Side-chain swaps in a nanobody against a bacterial ferredoxin subunit

The target is the non-heme iron oxygenase ferredoxin subunit from Alphaproteobacteria.

Target sequence: MPWIKTIPTSELGEEGLASAQAGNVWVALYRVDEEYYATSVVCTHGQASLADGYLEGHNIECPLHQGTFDVRTGKPTGAPCTVPVRTFRVRVEDDVILVEVGQGEV

Starting nanobody sequence: QVQLQESGGGLVQAGGSLRLSCAASGYTGIPLAMGWYRQAPGKEREFVAAIFIAGFTIYADSVKGRFTISRDNAKNTVYLQMNSLKPEDTAVYYCAAQLDIFDDALYWGQGTQVTVSS

A model of the two together, with the target as the first chain:
């Protein structure tokens, strides 16, 4: 599974939240404490950007209808979200966030 | 089966502007996302910009402030307004679409050449 460079960790800002492109997929990136996570950028309920939402703890709140997901697992944690969002493995190398994607997604 | 057709490419001097268009056909719905990638000779294809059905946009850092992506849902068409073009923007520009939130596959157009002369 290829690892794709995305953005520097500094681009997540103080809120620990940003969008990025990893090959052919669009992701939201999260910093919680000293750990980094990635999900698909699109909320499975309202199709708004999770990167425009509100991150509190490990919960990302969609900006449209305020449903929430656990960024570690992609599982919904608050109504009205009921369908999981895809997650991706993440690592940091030289202050750049890398995301693991499928070979056809490079 | 969805088909994507790019237009608007060409030769332009540095500092100039071009507007790319991409029309989607063969799909009765509105794609979840449409966008642009580019590939220069000898380089990997790279993301340029995307616009999603809900209206949010994502841009590569190298084009922020110079390129603007937009869409016309009635025509299932996405546009890329490219301003302040630089020689490093020279590439084949490919339209791409994601049809559904549960299908990560991208559908690709044939590409349109953009050449920026110094």
């Amino acid at each position: 599974m290829p690892w794709i460079k995305t953005i520097p960790t500094s681009e997540l800002g103080e809120e620990g939240l940003a969008s990025a492109q990893a090959g052919n997929v669009w992701v939201a990136l999260y910093r919680v404490d000293e750990e980094y996570y990635a999900t698909s950028v699109v909320c499975t309920h309202g199709q708004a950007s999770l990167a425009d939402g509100y991150l509190e703890g490990h919960n990302i709140e969609c900006p449209l209808h305020q449903g929430t997901f656990d960024v570690r697992t992609g599982k919904p944690t608050g109504a009205p979200c009921t369908v999981p969002v895809r997650t991706f493995r993440v690592r940091v190398e030289d202050d750049v966030i890398l995301v693991e994607v499928g070979q056809g997604e490079v | 089966q969805v088909q994507l057709q790019e237009s608007g490419g060409g030769l332009v001097q540095a500092g100039g502007s071009l507007r790319l268009s991409c029309a989607a056909s063969g799909y009765t719905g509105i794609p979840l996302a449409m966008g642009w990638y580019r590939q220069a000779p000898g380089k990997e294809r790279e993301f340029v910009a995307a616009i999603f059905i809900a209206g949010f946009t994502i841009y590569a850092d190298s084009v922020k402030g110079r390129f603007t992506i937009s869409r016309d849902n009635a025509k299932n068409t996405v546009y890329l307004q490219m301003n302040s073009l630089k020689p490093e923007d020279t590439a084949v520009y490919y339209c791409a679409a994601q049809l559904d939130i549960f299908d990560d596959a991208l559908y690709w157009g044939q590409g349109t050449q953009v050449t920026v002369s110094s």

All structures and binding effects described here are computed predictions, and experiments might show otherwise.

The first variant carries F56Q in the nanobody's CDR2, and it ranks worse than the starting design. F56 lies against V41, A48 and S49 of the target, a patch of small side chains that a flat, nonpolar ring can cover. With glutamine there, the complex cannot be modelled reliably, so the new contacts are unknown, but a flexible polar amide is plausibly a poor substitute for the ring. The starting design remains the template, meaning the best design so far and the one on which the next variant is built.

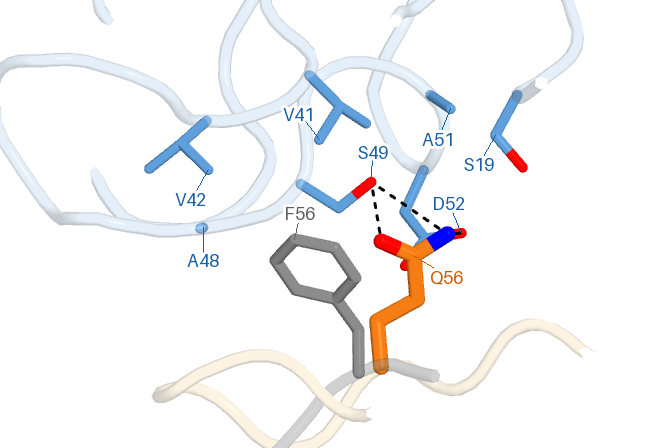
The F56Q swap, with the old side chain in gray, the new one in orange, and target residues including V41, A48 and S49 in blue. These views use one predicted model apiece and draw its polar contacts as dashes; a bond that most other predictions lack is treated as absent in the text.

Combining L32R in CDR1 with F102Y in CDR3 gives a variant that ranks far lower than the template. Before the swaps, L32 touches the target's Q47 and F102 rests on its V83; afterwards, no dependable binding arrangement emerges. Both swaps bring polarity to a nonpolar side chain, one as a long, charged arginine and the other as a hydroxyl on the ring. Either could disturb the packing, and their effects cannot be separated. Neither is kept.

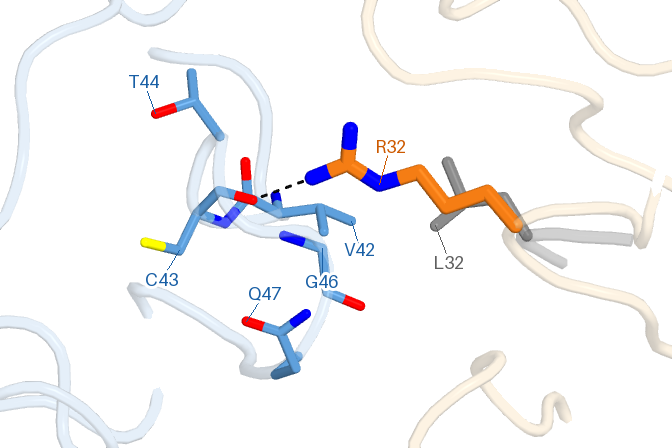
The L32R swap, shown with target residues V42, C43, T44, G46 and Q47.

The next variant pairs F52L in CDR2 with Q98L in CDR3 and is predicted to be harmful. F52 sits against a hydrophobic cluster formed by the target's W26, V41 and V42, whereas Q98 only grazes W26. The variant's placement on the target is uncertain. Because F52 is the more closely engaged residue, the loss of its ring is the likelier cause, although this pair alone cannot establish that.

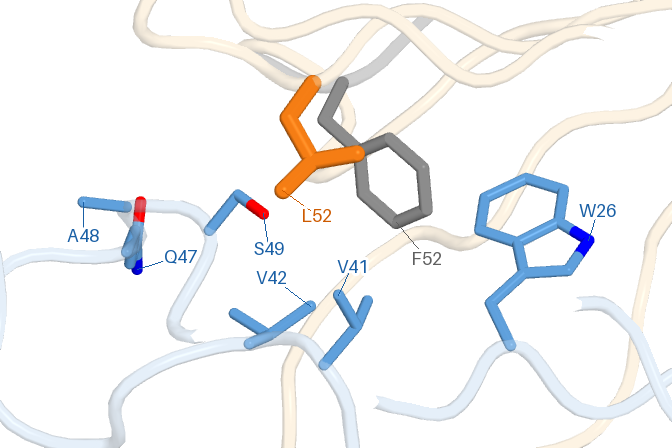
The F52L swap beside target residues including W26, V41 and V42.

F52W, which enlarges the same ring, ranks worse than the template. Tryptophan is still aromatic and largely nonpolar, yet the packing of F52 against the target's W26, V41 and V42 gives way to a complex too uncertain to interpret. Aromatic character therefore seems insufficient here, perhaps because the larger indole does not fit the space that a phenyl ring occupies. The template keeps F52.

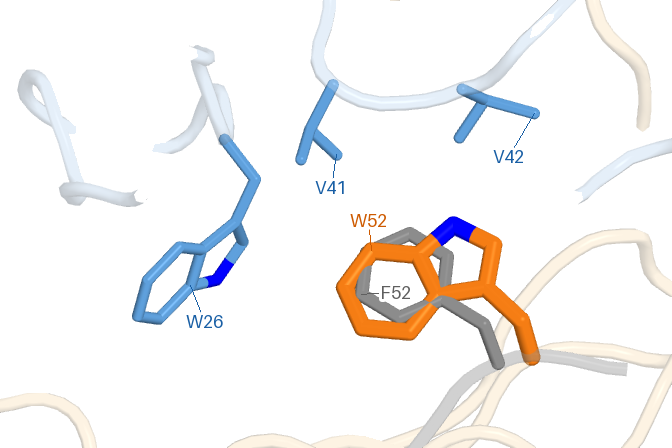
The F52W swap with target residues W26, V41 and V42.

In CDR3, D104F is predicted to stabilize the complex. The original aspartate forms a salt bridge with the target's R86, but it also lies near the target's E105, which carries the same negative charge. Phenylalanine gives up the salt bridge, stays in contact with R86, and reaches the target's V25 and S40. Elsewhere, the nanobody's L32 gains contact with target V42, while its R45 loses a hydrogen bond to the backbone of target V106. A reasonable inference is that broader packing and relief from charge repulsion outweigh the lost polar interactions, since a surface salt bridge must compete with water and often contributes little. This variant becomes the template.

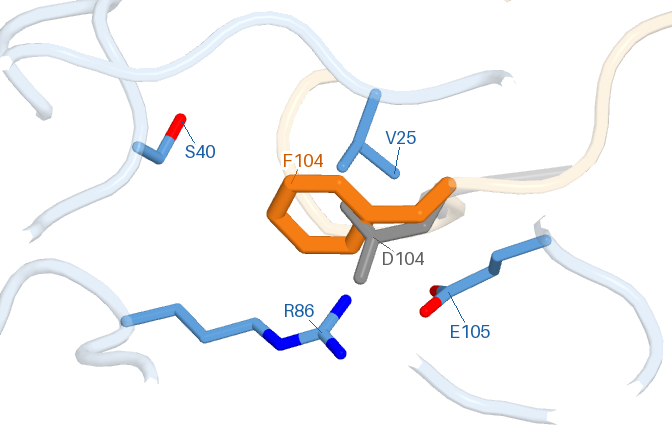
The D104F swap among target residues V25, S40, R86 and E105.

Adding I58Y in CDR2 yields a variant that ranks higher than the new template. In that template, I58 touches only the target's W26, whereas tyrosine spans both W26 and S19. Its ring may suit the neighbouring tryptophan while its hydroxyl tolerates more polar surroundings. The interface also shifts a little: the nanobody's A50 loses contact with target W26, its F52 leaves target V41, and its D61 is no longer close to the like-charged target E11. Some of the gain could come from that reduced repulsion. I58Y is carried forward alongside D104F.

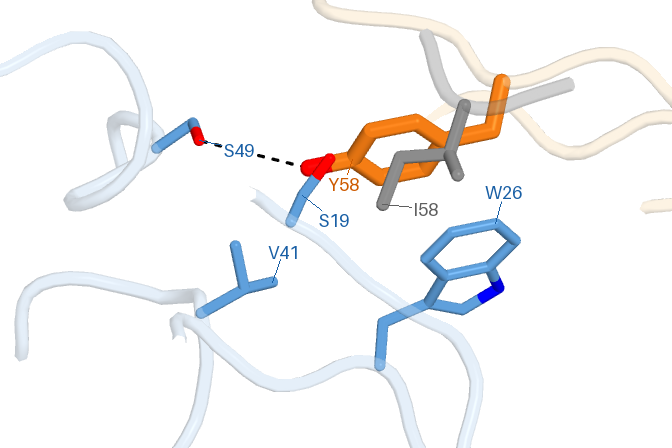
The I58Y swap with target residues S19, W26, V41 and S49.

The variant with I53H, also in CDR2, ranks lower. Isoleucine lies against the target's Q47, and histidine replaces that packing with a hydrogen bond to the same residue. The contacts alone do not explain the decline. One possibility is that the new bond fails to repay the cost of stripping water from two polar groups. The template retains I53.

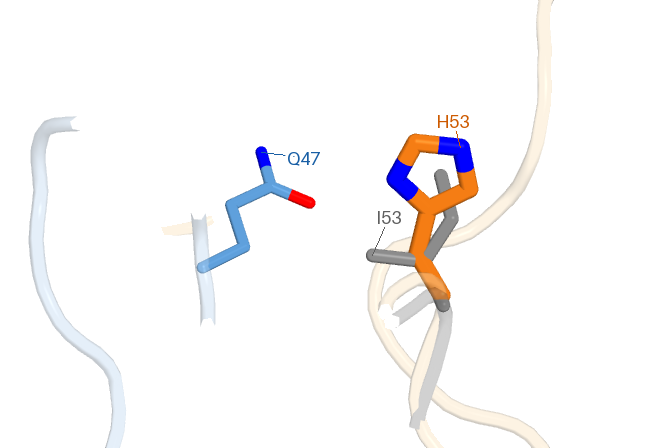
The I53H swap next to target residue Q47.

F56L is predicted to destabilize the complex markedly. The template's phenylalanine still covers V41, A48 and S49 of the target, but with leucine the nanobody finds no well-defined position. Leucine is nonpolar, so the earlier result with glutamine is unlikely to reflect polarity alone. Taken together, the two swaps suggest that this patch favors the breadth and flatness of an aromatic ring.

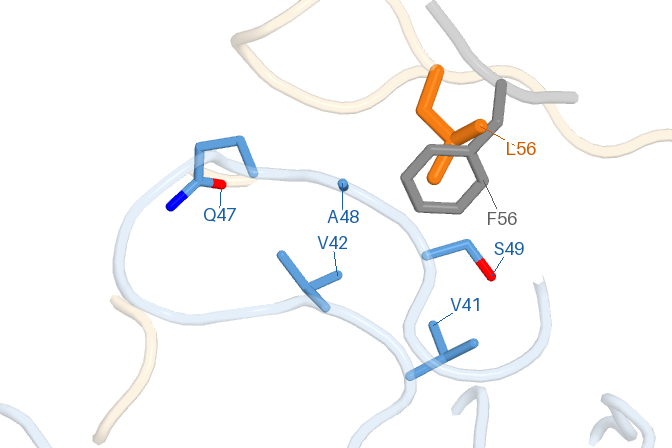
The F56L swap near target residues including V41, A48 and S49.

With Y58K, the design ranks far worse than the template. Tyrosine lies across the target's S19 and W26, and the lysine variant gives no trustworthy structure for comparison. Exchanging a rigid ring for a flexible, charged chain probably sacrifices packing against W26, so Y58 stays.

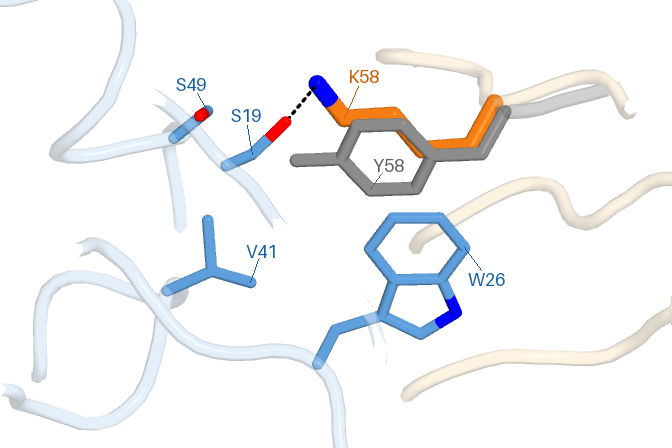
The Y58K swap, drawn with target residues S19, W26, V41 and S49.

A variant joining F56L in CDR2 to F102W in CDR3 is predicted to be very harmful. The swaps alter the ring covering the target's V41, A48 and S49 and the ring resting on its V83, and the resulting complex is poorly defined. F56L already causes a large drop by itself and could account for this one. The larger ring at position 102 evidently does not rescue it, but its own effect remains unknown.

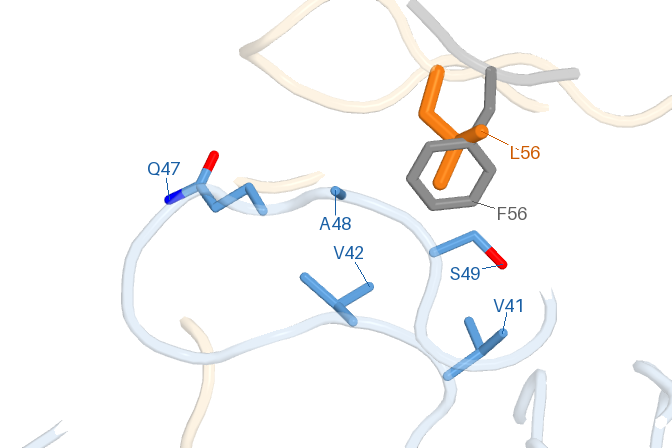
The F56L swap of this pair, with target residues V41, V42, Q47, A48 and S49.

Two CDR2 swaps, A50V and I53L, together rank better than the template. A50 has no consistent contact with the target at this stage, and the additional methyl groups of valine bring the position back against the target's W26. At position 53, isoleucine presses on the target's Q47, while leucine only brushes it. Filling space beside W26 is an attractive explanation for the gain, but neither swap is tested alone, so the credit belongs to the pair. Close packing between position 53 and Q47 does at least appear dispensable. Both swaps enter the template.

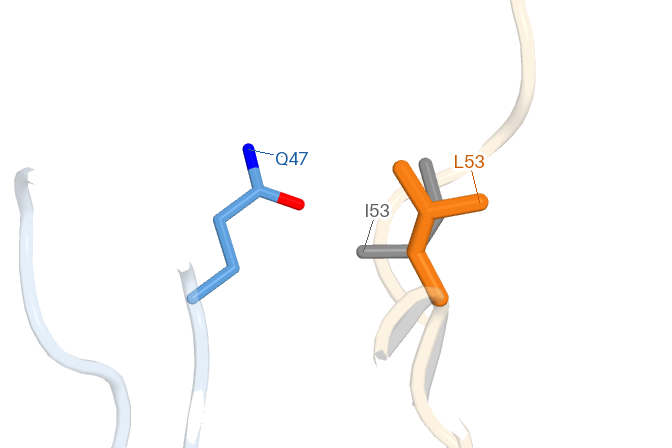
The I53L swap beside target residue Q47.

V50G in CDR2, combined with F104L in CDR3, ranks far lower. In the current template, V50 touches the target's W26, and F104 lies against its V25, S40, R86 and E105. Glycine removes the first side chain entirely and makes the backbone more flexible, while leucine offers less surface than the ring it replaces. No reliable contacts can be read from the variant, so lost packing at either site, or at both, is only a likely explanation.

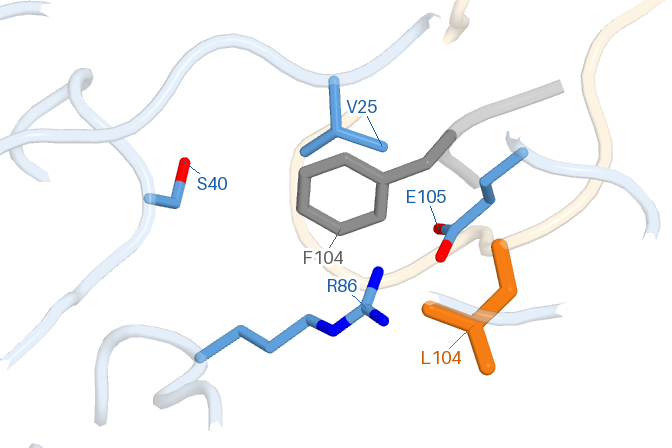
The F104L swap with target residues V25, S40, R86 and E105.

Introducing Y58K together with F104P is predicted to destabilize the complex strongly. In this template, Y58 forms a hydrogen bond with the target's S49 as well as contacting S19 and W26. The variant removes both that ring and the one lying against the target's V25 and R86, and proline may also force a different backbone shape on CDR3. Its binding geometry is unresolved, and the loss cannot be apportioned between the swaps.

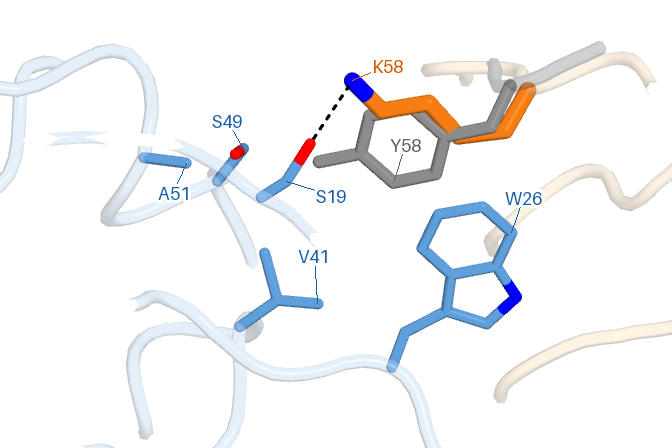
The Y58K swap of this pair, near target residues including S19, W26 and S49.

Made on its own, F52L ranks far worse than the template. F52 now contacts the target's W26 and V42, and the leucine variant cannot be placed on them with any certainty. This isolates a swap seen earlier only with Q98L and shows that, in the present template, it is sufficient for a large predicted loss. Since tryptophan also ranks lower, the site appears to select for the size and shape of phenylalanine.

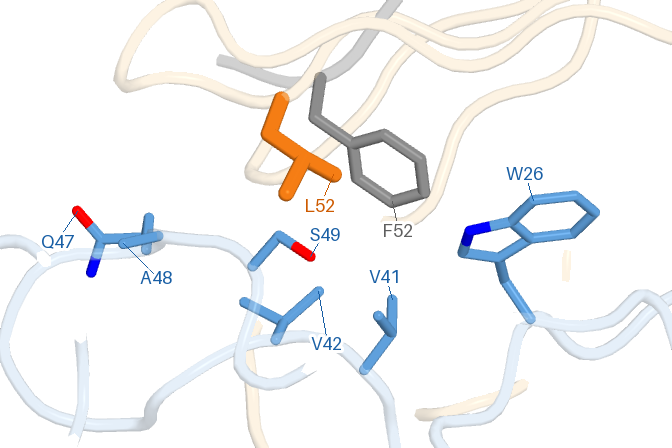
The F52L swap, shown with W26, V42 and neighbouring target residues.

Y58K alone, applied to the template that now contains V50 and L53, is predicted to be very harmful. Here the new contacts can be read: lysine still touches the target's W26 and forms a hydrogen bond with S19, while tyrosine's hydrogen bond to S49 is gone. The contacts look similar in kind, so they hardly explain the size of the drop. A thin, mobile chain may cover W26 less effectively than a ring, and its charge may be costly to bury even partly.

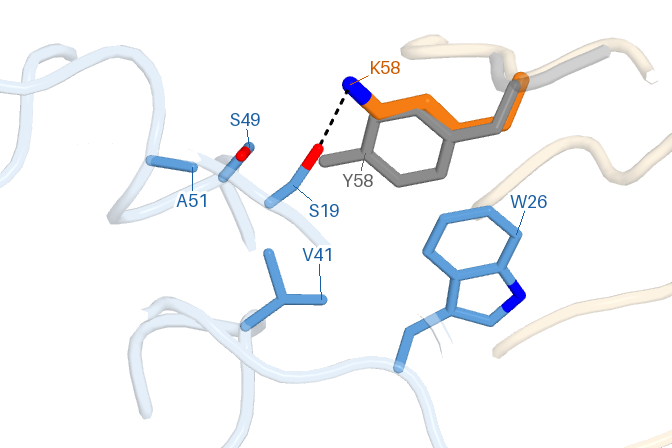
The Y58K swap among target residues S19, W26, V41, S49 and A51.

Pairing F52L in CDR2 with L106P in CDR3 produces a variant that ranks far lower than the template. F52 ordinarily meets the target's W26 and V42, and the nanobody's L106 rests against the target's N24. No credible arrangement is found after the swaps. Proline could distort the end of CDR3, but F52L alone is enough for a large decline, so little can be concluded about position 106. Neither swap is retained.

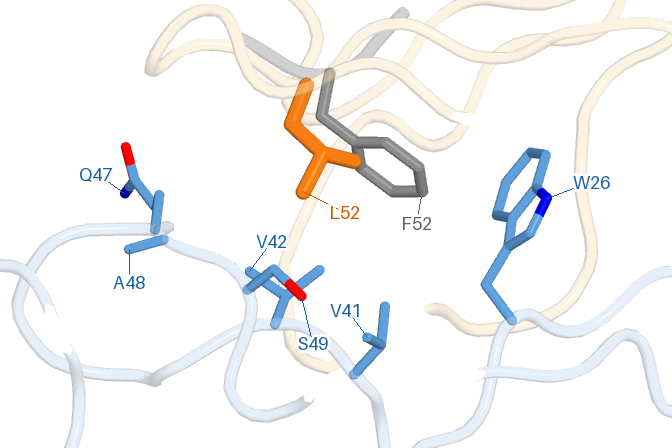
The F52L swap of this pair, with target residues including W26, V41 and V42.

The best design overall carries A50V, I53L, I58Y and D104F. It ranks far better than the starting nanobody, and its interface is predicted with confidence.

Final nanobody sequence: QVQLQESGGGLVQAGGSLRLSCAASGYTGIPLAMGWYRQAPGKEREFVAVIFLAGFTYYADSVKGRFTISRDNAKNTVYLQMNSLKPEDTAVYYCAAQLDIFDFALYWGQGTQVTVSS

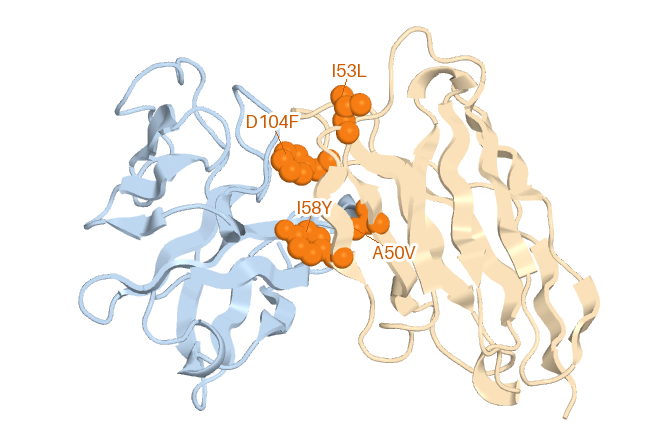
The whole final complex, with the target in pale blue, the nanobody in pale orange, and the side chains that differ from the start as orange spheres.

The predictions favor a binder that covers this target with well-fitted aromatic and nonpolar side chains. The target's W26 is central, surrounded by the nanobody's framework residue F47 and by V50, F52 and Y58 of CDR2. Among the residues tried, phenylalanine is preferred at position 52, against target W26 and V42, and at position 56, over target V41, A48 and S49. Position 58 favors tyrosine, which combines ring packing with a hydrogen bond to target S49, while valine at 50 and leucine at 53 are supported as a pair. In CDR3, position 104 favors phenylalanine over aspartate beside the target's V25, S40, R86 and E105. The nanobody's I101 and F102 extend the nonpolar contact to target V42, T44 and V83, although their individual contributions are untested.

The same predictions argue against replacing the rings at 52 and 56 with leucine, enlarging 52 to tryptophan, or placing glutamine at 56, histidine at 53 or lysine at 58. A hydrogen bond or salt bridge is not by itself a reason to choose a residue for this surface, where the higher-ranked designs appear to depend more on close, complementary packing.